Client: The target is a TonB C-terminal domain-containing protein from Mesorhizobium: MRAVVVLGLIICAGTARASELEVLLSEKIGGCLVIPVDIATPFKVTFEVTLDKADKAQTVAVVAYEPLSESMAKAAPILAHGVKRCWPQGIKTNPVRFTFSMDE

The starting design is a 75-residue minibinder: QPLIPYMFNADSERGRRFQRRLRRLARRRGLDSVPALLAEIGASIEPDPDPPPDLDGDPIRLTITPAELAAVRAA

Predicted starting complex, target first:
Amino acid sequence: MRAVVVLGLIICAGTARASELEVLLSEKIGGCLVIPVDIATPFKVTFEVTLDKADKAQTVAVVAYEPLSESMAKAAPILAHGVKRCWPQGIKTNPVRFTFSMDE
Amino acid sequence: QPLIPYMFNADSERGRRFQRRLRRLARRRGLDSVPALLAEIGASIEPDPDPPPDLDGDPIRLTITPAELAAVRAA
Repeated sequence: MRAVVVLGLIICAGTARASELEVLLSEKIGGCLVIPVDIATPFKVTFEVTLDKADKAQTVAVVAYEPLSESMAKAAPILAHGVKRCWPQGIKTNPVRFTFSMDE
Repeated sequence: QPLIPYMFNADSERGRRFQRRLRRLARRRGLDSVPALLAEIGASIEPDPDPPPDLDGDPIRLTITPAELAAVRAA
């Protein structure tokens, strides 16, 4: 499995550190997220995550997904729940927009 | 290949179809049951310990390699 995280930058002050954030998210989300069996690879889902004052994920919104299929429409909210549960410690950027993809 | 955590809803049409494919793959490999298939390929199944909050049904956690999942989907 090859899970890739790409930051879709919203205007925020922390953009100069994008490579460190991408690495952390790739490791933590990619190692934790649970994948619905009925979606095929490759797929992508773009999330926007807001943090609370304790730097925990407060909301995870699904911004976009590919392919545009019924399977992905049903899977994306499930994956968003997983992103919230898997959200790593130490991220200070708020909000974070990123794309999770799998190509296997 | 690494074992990846997947999930399906056993109480849904898509989940029931997936379960039928699991049974079919077991039969094609000459195994008596889905538990026998899972043991043979090193996979495991359990009720999802952290189910999505809005999912009506029976969420099941399946831990399996991508290659074996592809075999199930093709069965």

How does it sit?

Consultant: All structures and binding effects here are computed, not measured. The binder's first strand runs along target residues Val34 to Val37, with backbone hydrogen bonds from Pro5 and Met7. Binder helices also reach Val37, and a binder loop lies against the target's helical His81 and Arg85.

Client: What does P5K+Y6F+R14Q do in the first trial?

Consultant: It brings a large predicted loss. Binder Arg14 had salt bridges to target Asp38 and Glu70, which neutral glutamine cannot form, but the variant's placement is too uncertain to assign a cause.

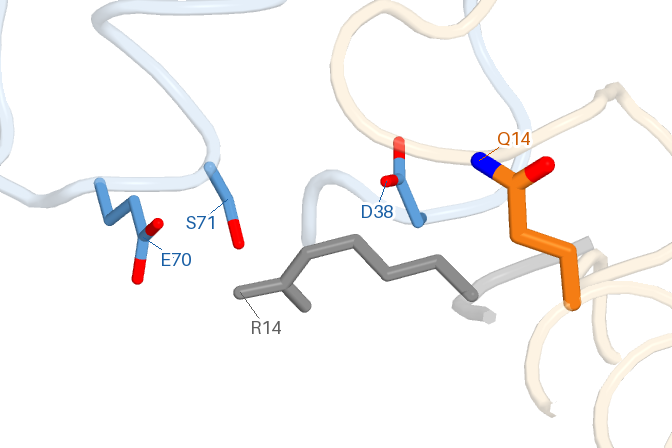
R14Q overlaid on the earlier pose near target Asp38, Glu70 and Ser71, with the old side chain gray, the new orange and target residues blue. Dashes in these pictures mark polar contacts in a single prediction; a bond that most other predictions lack is treated as absent in the text.

Client: And P5K+R14Y?

Consultant: That ranks better and becomes the incumbent. Binder Lys5 keeps proline's contacts. Tyr14 trades the salt bridges for contact with target Val37 and Asp38 and a hydrogen bond to Val37's backbone. It also removes a positive charge near target Lys74, which may help, though neither mutation is isolated.

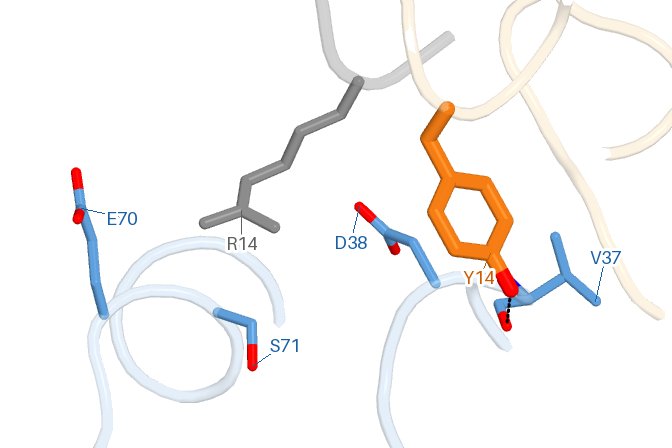
R14Y with target Val37, Asp38, Glu70 and Ser71.

Client: How does K5R+Y6K+F8M fare?

Consultant: Far worse, with no dependable placement. Binder Tyr6 touched target Ile35, Val37 and Met102, and Phe8 touched Val37. Replacing both rings, one with a charge, plausibly suits that greasy patch poorly.

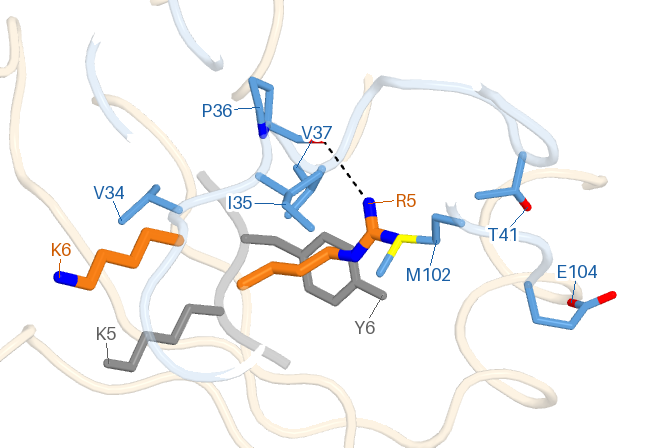
K5R and Y6K near target Val34 to Val37 and Met102.

Client: What about K5E+Y14F+R73E?

Consultant: The predicted loss is large, and the pose unresolved. Binder Tyr14 and Arg73 both hydrogen-bonded to the target backbone at Val37, Arg73 also at Ile39. Neither replacement side chain can donate such bonds, which may matter.

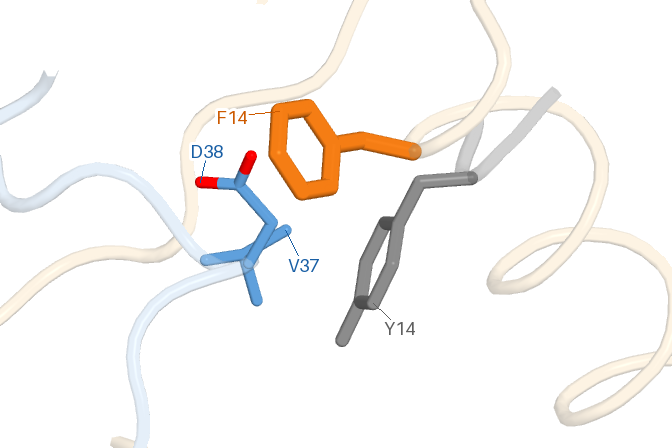
Y14F overlaid on the earlier pose beside target Val37 and Asp38.

Client: And K5I+P53L+R73Q?

Consultant: It ranks far worse, without a settled pose. Binder Lys5's contact with target Val34, Pro53's with His81 and Arg73's hydrogen bonds are all at stake, so the cause stays open.

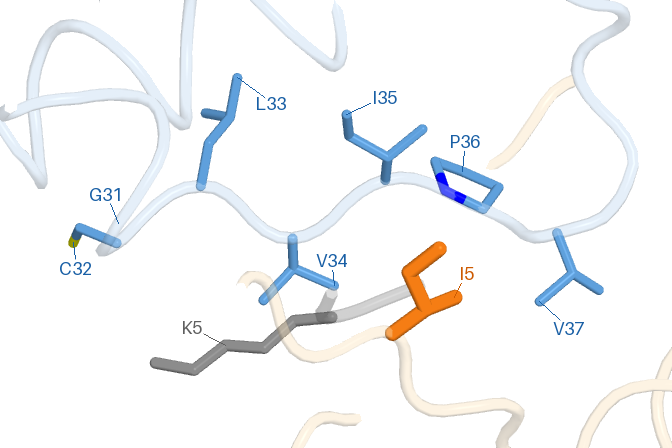
K5I with target Gly31 to Val37.

Client: What happens with K5I+A10D+P53L?

Consultant: Another large predicted loss, again with uncertain placement. Binder Ala10 had no regular target contact, and Arg73 stays. Suspicion falls on the repeated K5I and P53L, without separating them.

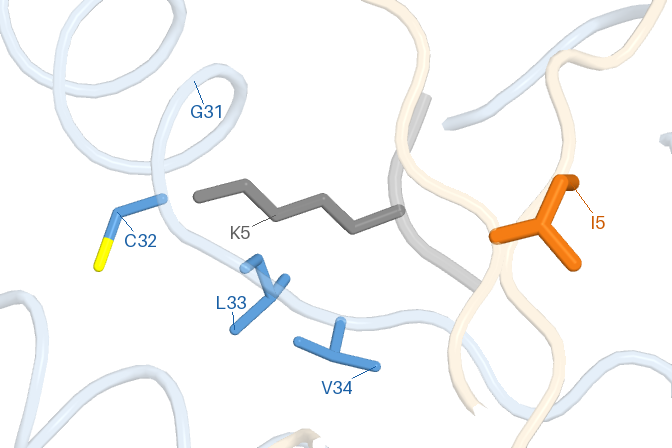
K5I overlaid on the earlier pose near target Gly31 to Val34.

Client: How about L3R+I4M+R61Y?

Consultant: A predicted gain makes this the incumbent. On the binder, Met4 rests against target Met102, which isoleucine only grazed, and Tyr61 makes fuller contact with target Val34 than arginine did. Arg3 makes no lasting contact. Binder Asp48 takes over Asp50's salt bridge to target Arg85. Better hydrophobic coverage is a reasonable inference, with credit undivided.

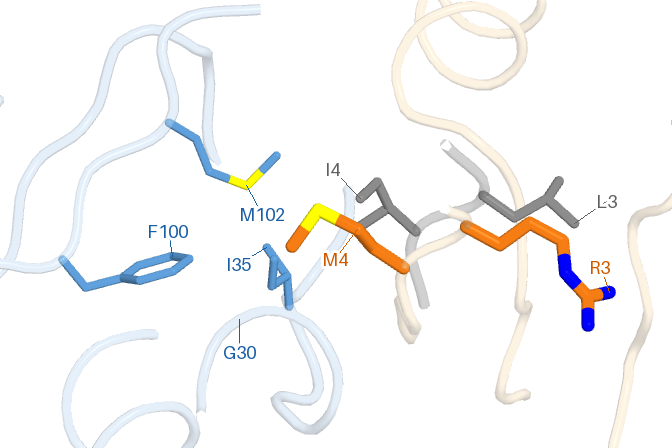
I4M and L3R with target Gly30, Ile35, Phe100 and Met102.

Client: And K5L+L69Y?

Consultant: That ranks far worse. Binder Leu5 keeps the strand pairing, and Tyr69 covers target Val37 and Met102 where leucine just brushed Val37. However, binder Tyr6 loses its Val37 contact and Tyr14 its hydrogen bond, so the new ring may crowd its neighbors.

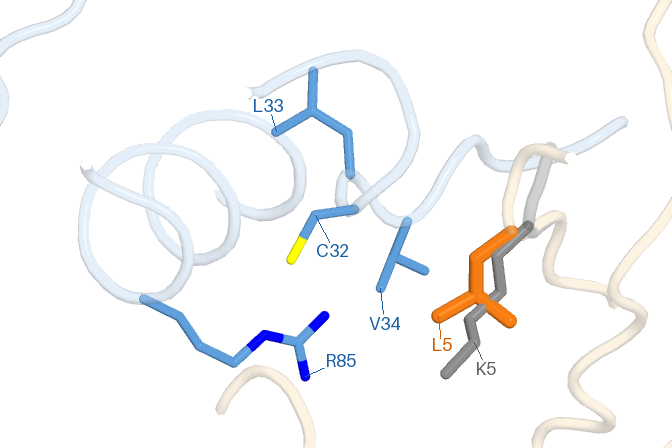
K5L with target Cys32, Leu33, Val34 and Arg85.

Client: What comes of Y14H+F18W+D50S?

Consultant: A large predicted loss. Binder His14 and Trp18 both hydrogen-bond to target Asp38, but position 14 lets go of Val37. Ser50 lacks aspartate's backbone hydrogen bonds with target His81 and Arg85, and binder Met7 and Pro52 leave target Ile78. A looser hold on that helix may outweigh the new bonds.

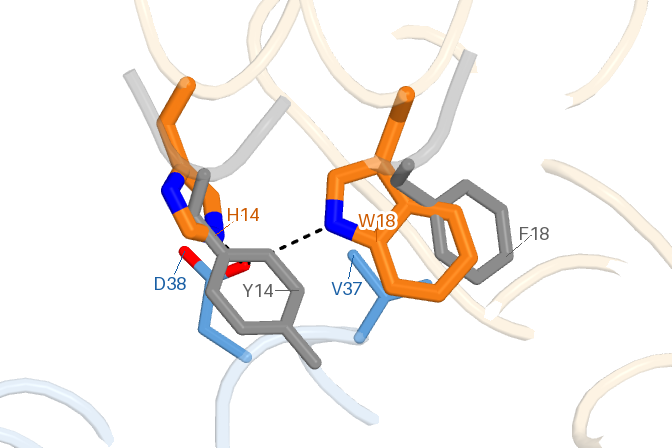
Y14H and F18W with target Val37 and Asp38.

Client: And K5D+D48Y+P53S?

Consultant: It ranks far below the incumbent. Binder Asp5 preserves the strand pairing. Tyr48 exchanges the salt bridge to target Arg85 for contact with Val34 and His81, while Ser53 loses proline's hold on His81. Contacts with target Ile78 also go, suggesting a disturbed binder loop.

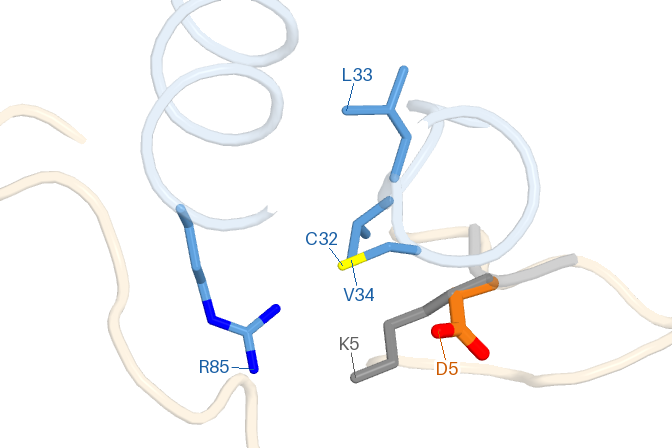
K5D with target Cys32, Leu33, Val34 and Arg85.

Client: How does Y6F+Y14Q+I45E compare?

Consultant: It ranks about level, so the incumbent stays. Binder Phe6 keeps tyrosine's hydrophobic partners, and Gln14 touches target Asp38 but gives up Val37. Position 45 stays off the interface. Neither tyrosine hydroxyl seems essential in this background.

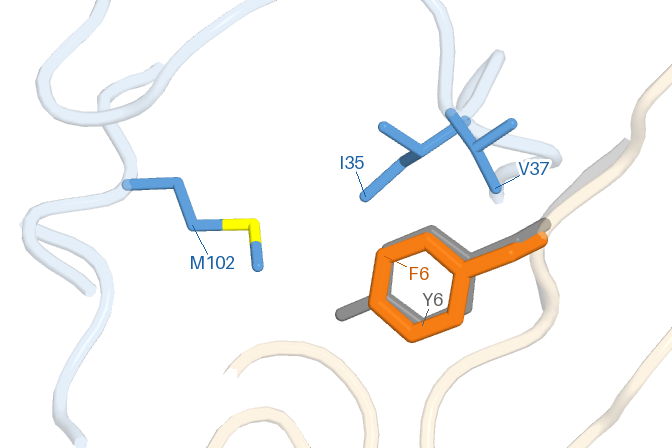
Y6F with target Ile35, Val37 and Met102.

Client: What about Y14H+D48A+P51Q?

Consultant: The result is a large predicted loss. Binder His14 retains only target Asp38, Ala48 cannot form the salt bridge to Arg85, and binder positions 50 and 51 lose their backbone hydrogen bonds to the target helix. Since Gln14 also gave up Val37 in a level-ranking variant, the loop is the likelier cause.

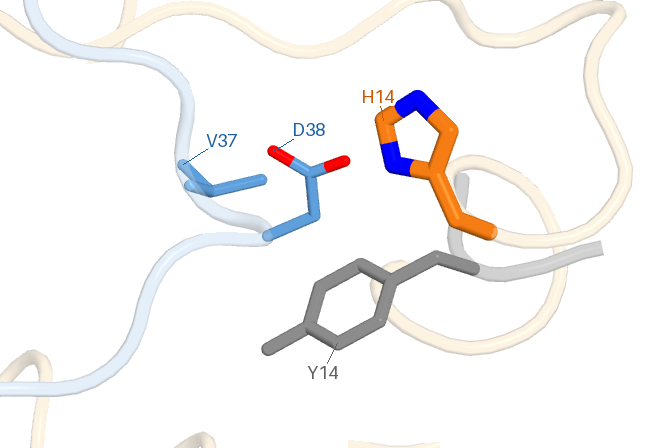
Y14H with target Val37 and Asp38.

Client: And D50E+Y61A+L69E?

Consultant: It ranks far worse, with no trustworthy pose. The mutations lengthen the binder's Asp50 beside target His81 and Arg85, strip the ring from target Val34, and put a charge where leucine skimmed Val37. Any could contribute.

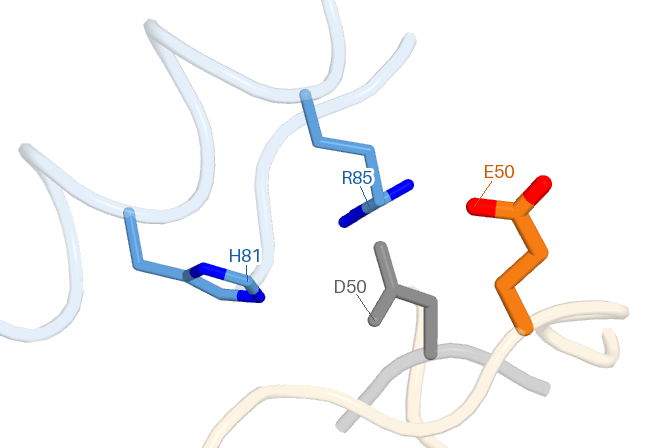
D50E with target His81 and Arg85.

Client: What does K5R+P52D do?

Consultant: It gives a large predicted loss. Binder Arg5 keeps lysine's contacts. Asp52 hydrogen-bonds to target His81 but abandons Ile78, as does binder Met7, and the Arg85 salt bridge shifts to binder Asp50. Proline's rigid, nonpolar ring probably fits here better.

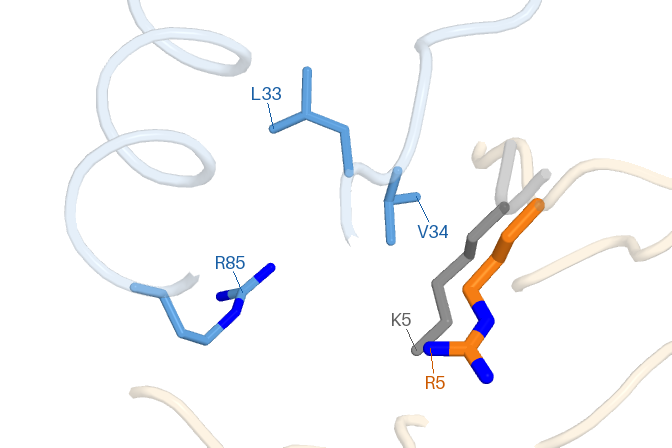
K5R with target Leu33, Val34 and Arg85.

Client: And Y6F+Y14Q+L69I?

Consultant: This ranks better and becomes the incumbent. Binder Phe6 holds target Ile35 and Met102 but leaves Val37, Gln14 keeps only Asp38, and Ile69 lightly touches Val37 and now Glu104. The contacts hardly explain the gain. Against the level-ranking trial, the differences are L69I and the absence of I45E, and either could matter.

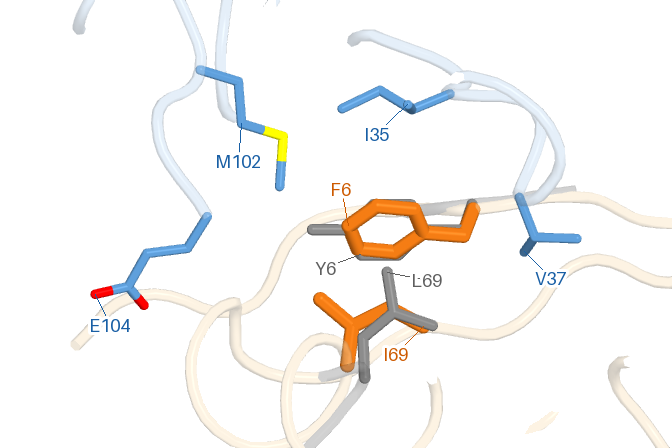
Y6F and L69I with target Ile35, Val37, Met102 and Glu104.

Client: How about P59W+I60Q+I69L?

Consultant: That ranks far worse. Binder Trp59 newly reaches target Ile78, Gln60 stays off the interface, and Leu69 drops the light Glu104 contact. Binder Met4 leaves target Gly30 and Phe6 leaves Met102, so the strand may be shifting.

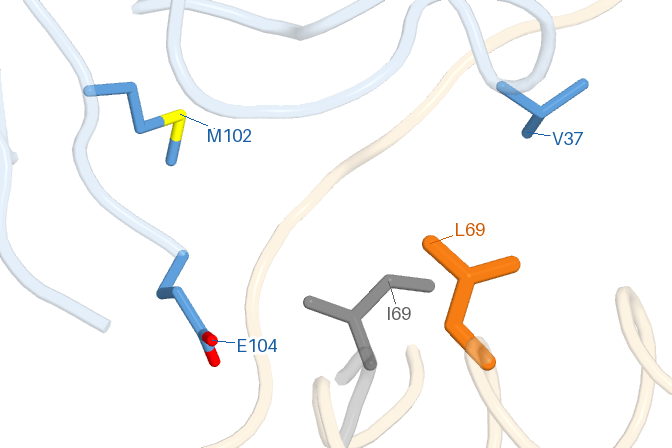
I69L with target Val37, Met102 and Glu104.

Client: And K5F+M7S+R73Q?

Consultant: The predicted loss is large and the placement unreliable. Binder Met7 spanned target Val34, Pro36 and Ile78, which little serine is unlikely to manage. Arg73's hydrogen bonds and Lys5 are also at stake, so the cause is not isolated.

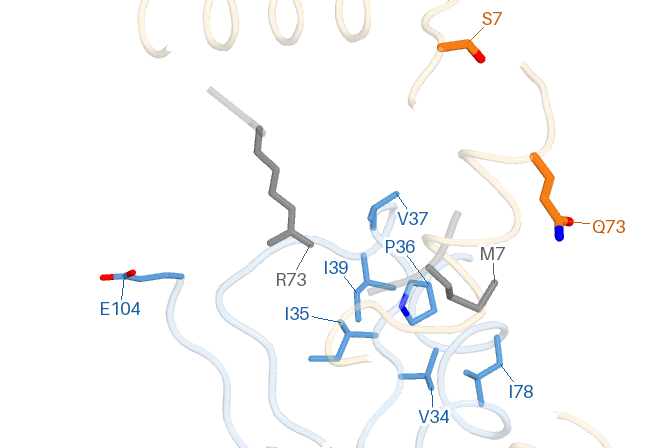
M7S and R73Q overlaid on the earlier pose near target Val34 to Val37, Ile39 and Ile78.

Client: Which design is best overall?

Consultant: The one carrying L3R+I4M+P5K+Y6F+R14Q+R61Y+L69I, which ranks far better than the start and has a confidently predicted interface: QPRMKFMFNADSEQGRRFQRRLRRLARRRGLDSVPALLAEIGASIEPDPDPPPDLDGDPIYLTITPAEIAAVRAA

It includes all three mutations from the first trial, so a combination's outcome evidently depends on its background.

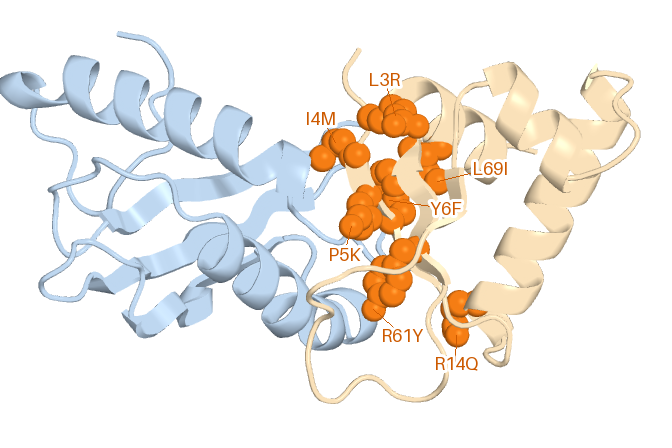
The final complex, with the target pale blue, the binder pale orange and side chains differing from the start as orange spheres.

Client: What does this target want from a binder?

Consultant: The predictions favor a strand whose positions 5 and 7 pair with the backbone of target Ile35 and Val37, surrounded by hydrophobic side chains: methionines at binder positions 4 and 7, and aromatic rings at 6, 8, 18 and 61. They favor keeping binder Arg73 for the target backbone at Val37 and Ile39, and the binder loop's Asp48, Asp50 and prolines 51 to 53 against target Ile78, His81 and Arg85. Binder position 14 accommodates tyrosine or glutamine, and 69 a medium aliphatic side chain.

They argue against charges on the hydrophobic patch, a bulky ring at 69, and loosening that loop for a new contact. Every replacement of binder Lys5 also ranks far worse, although it sits near the like charge of target Arg85. All these mutations come in combinations, so each preference remains an inference.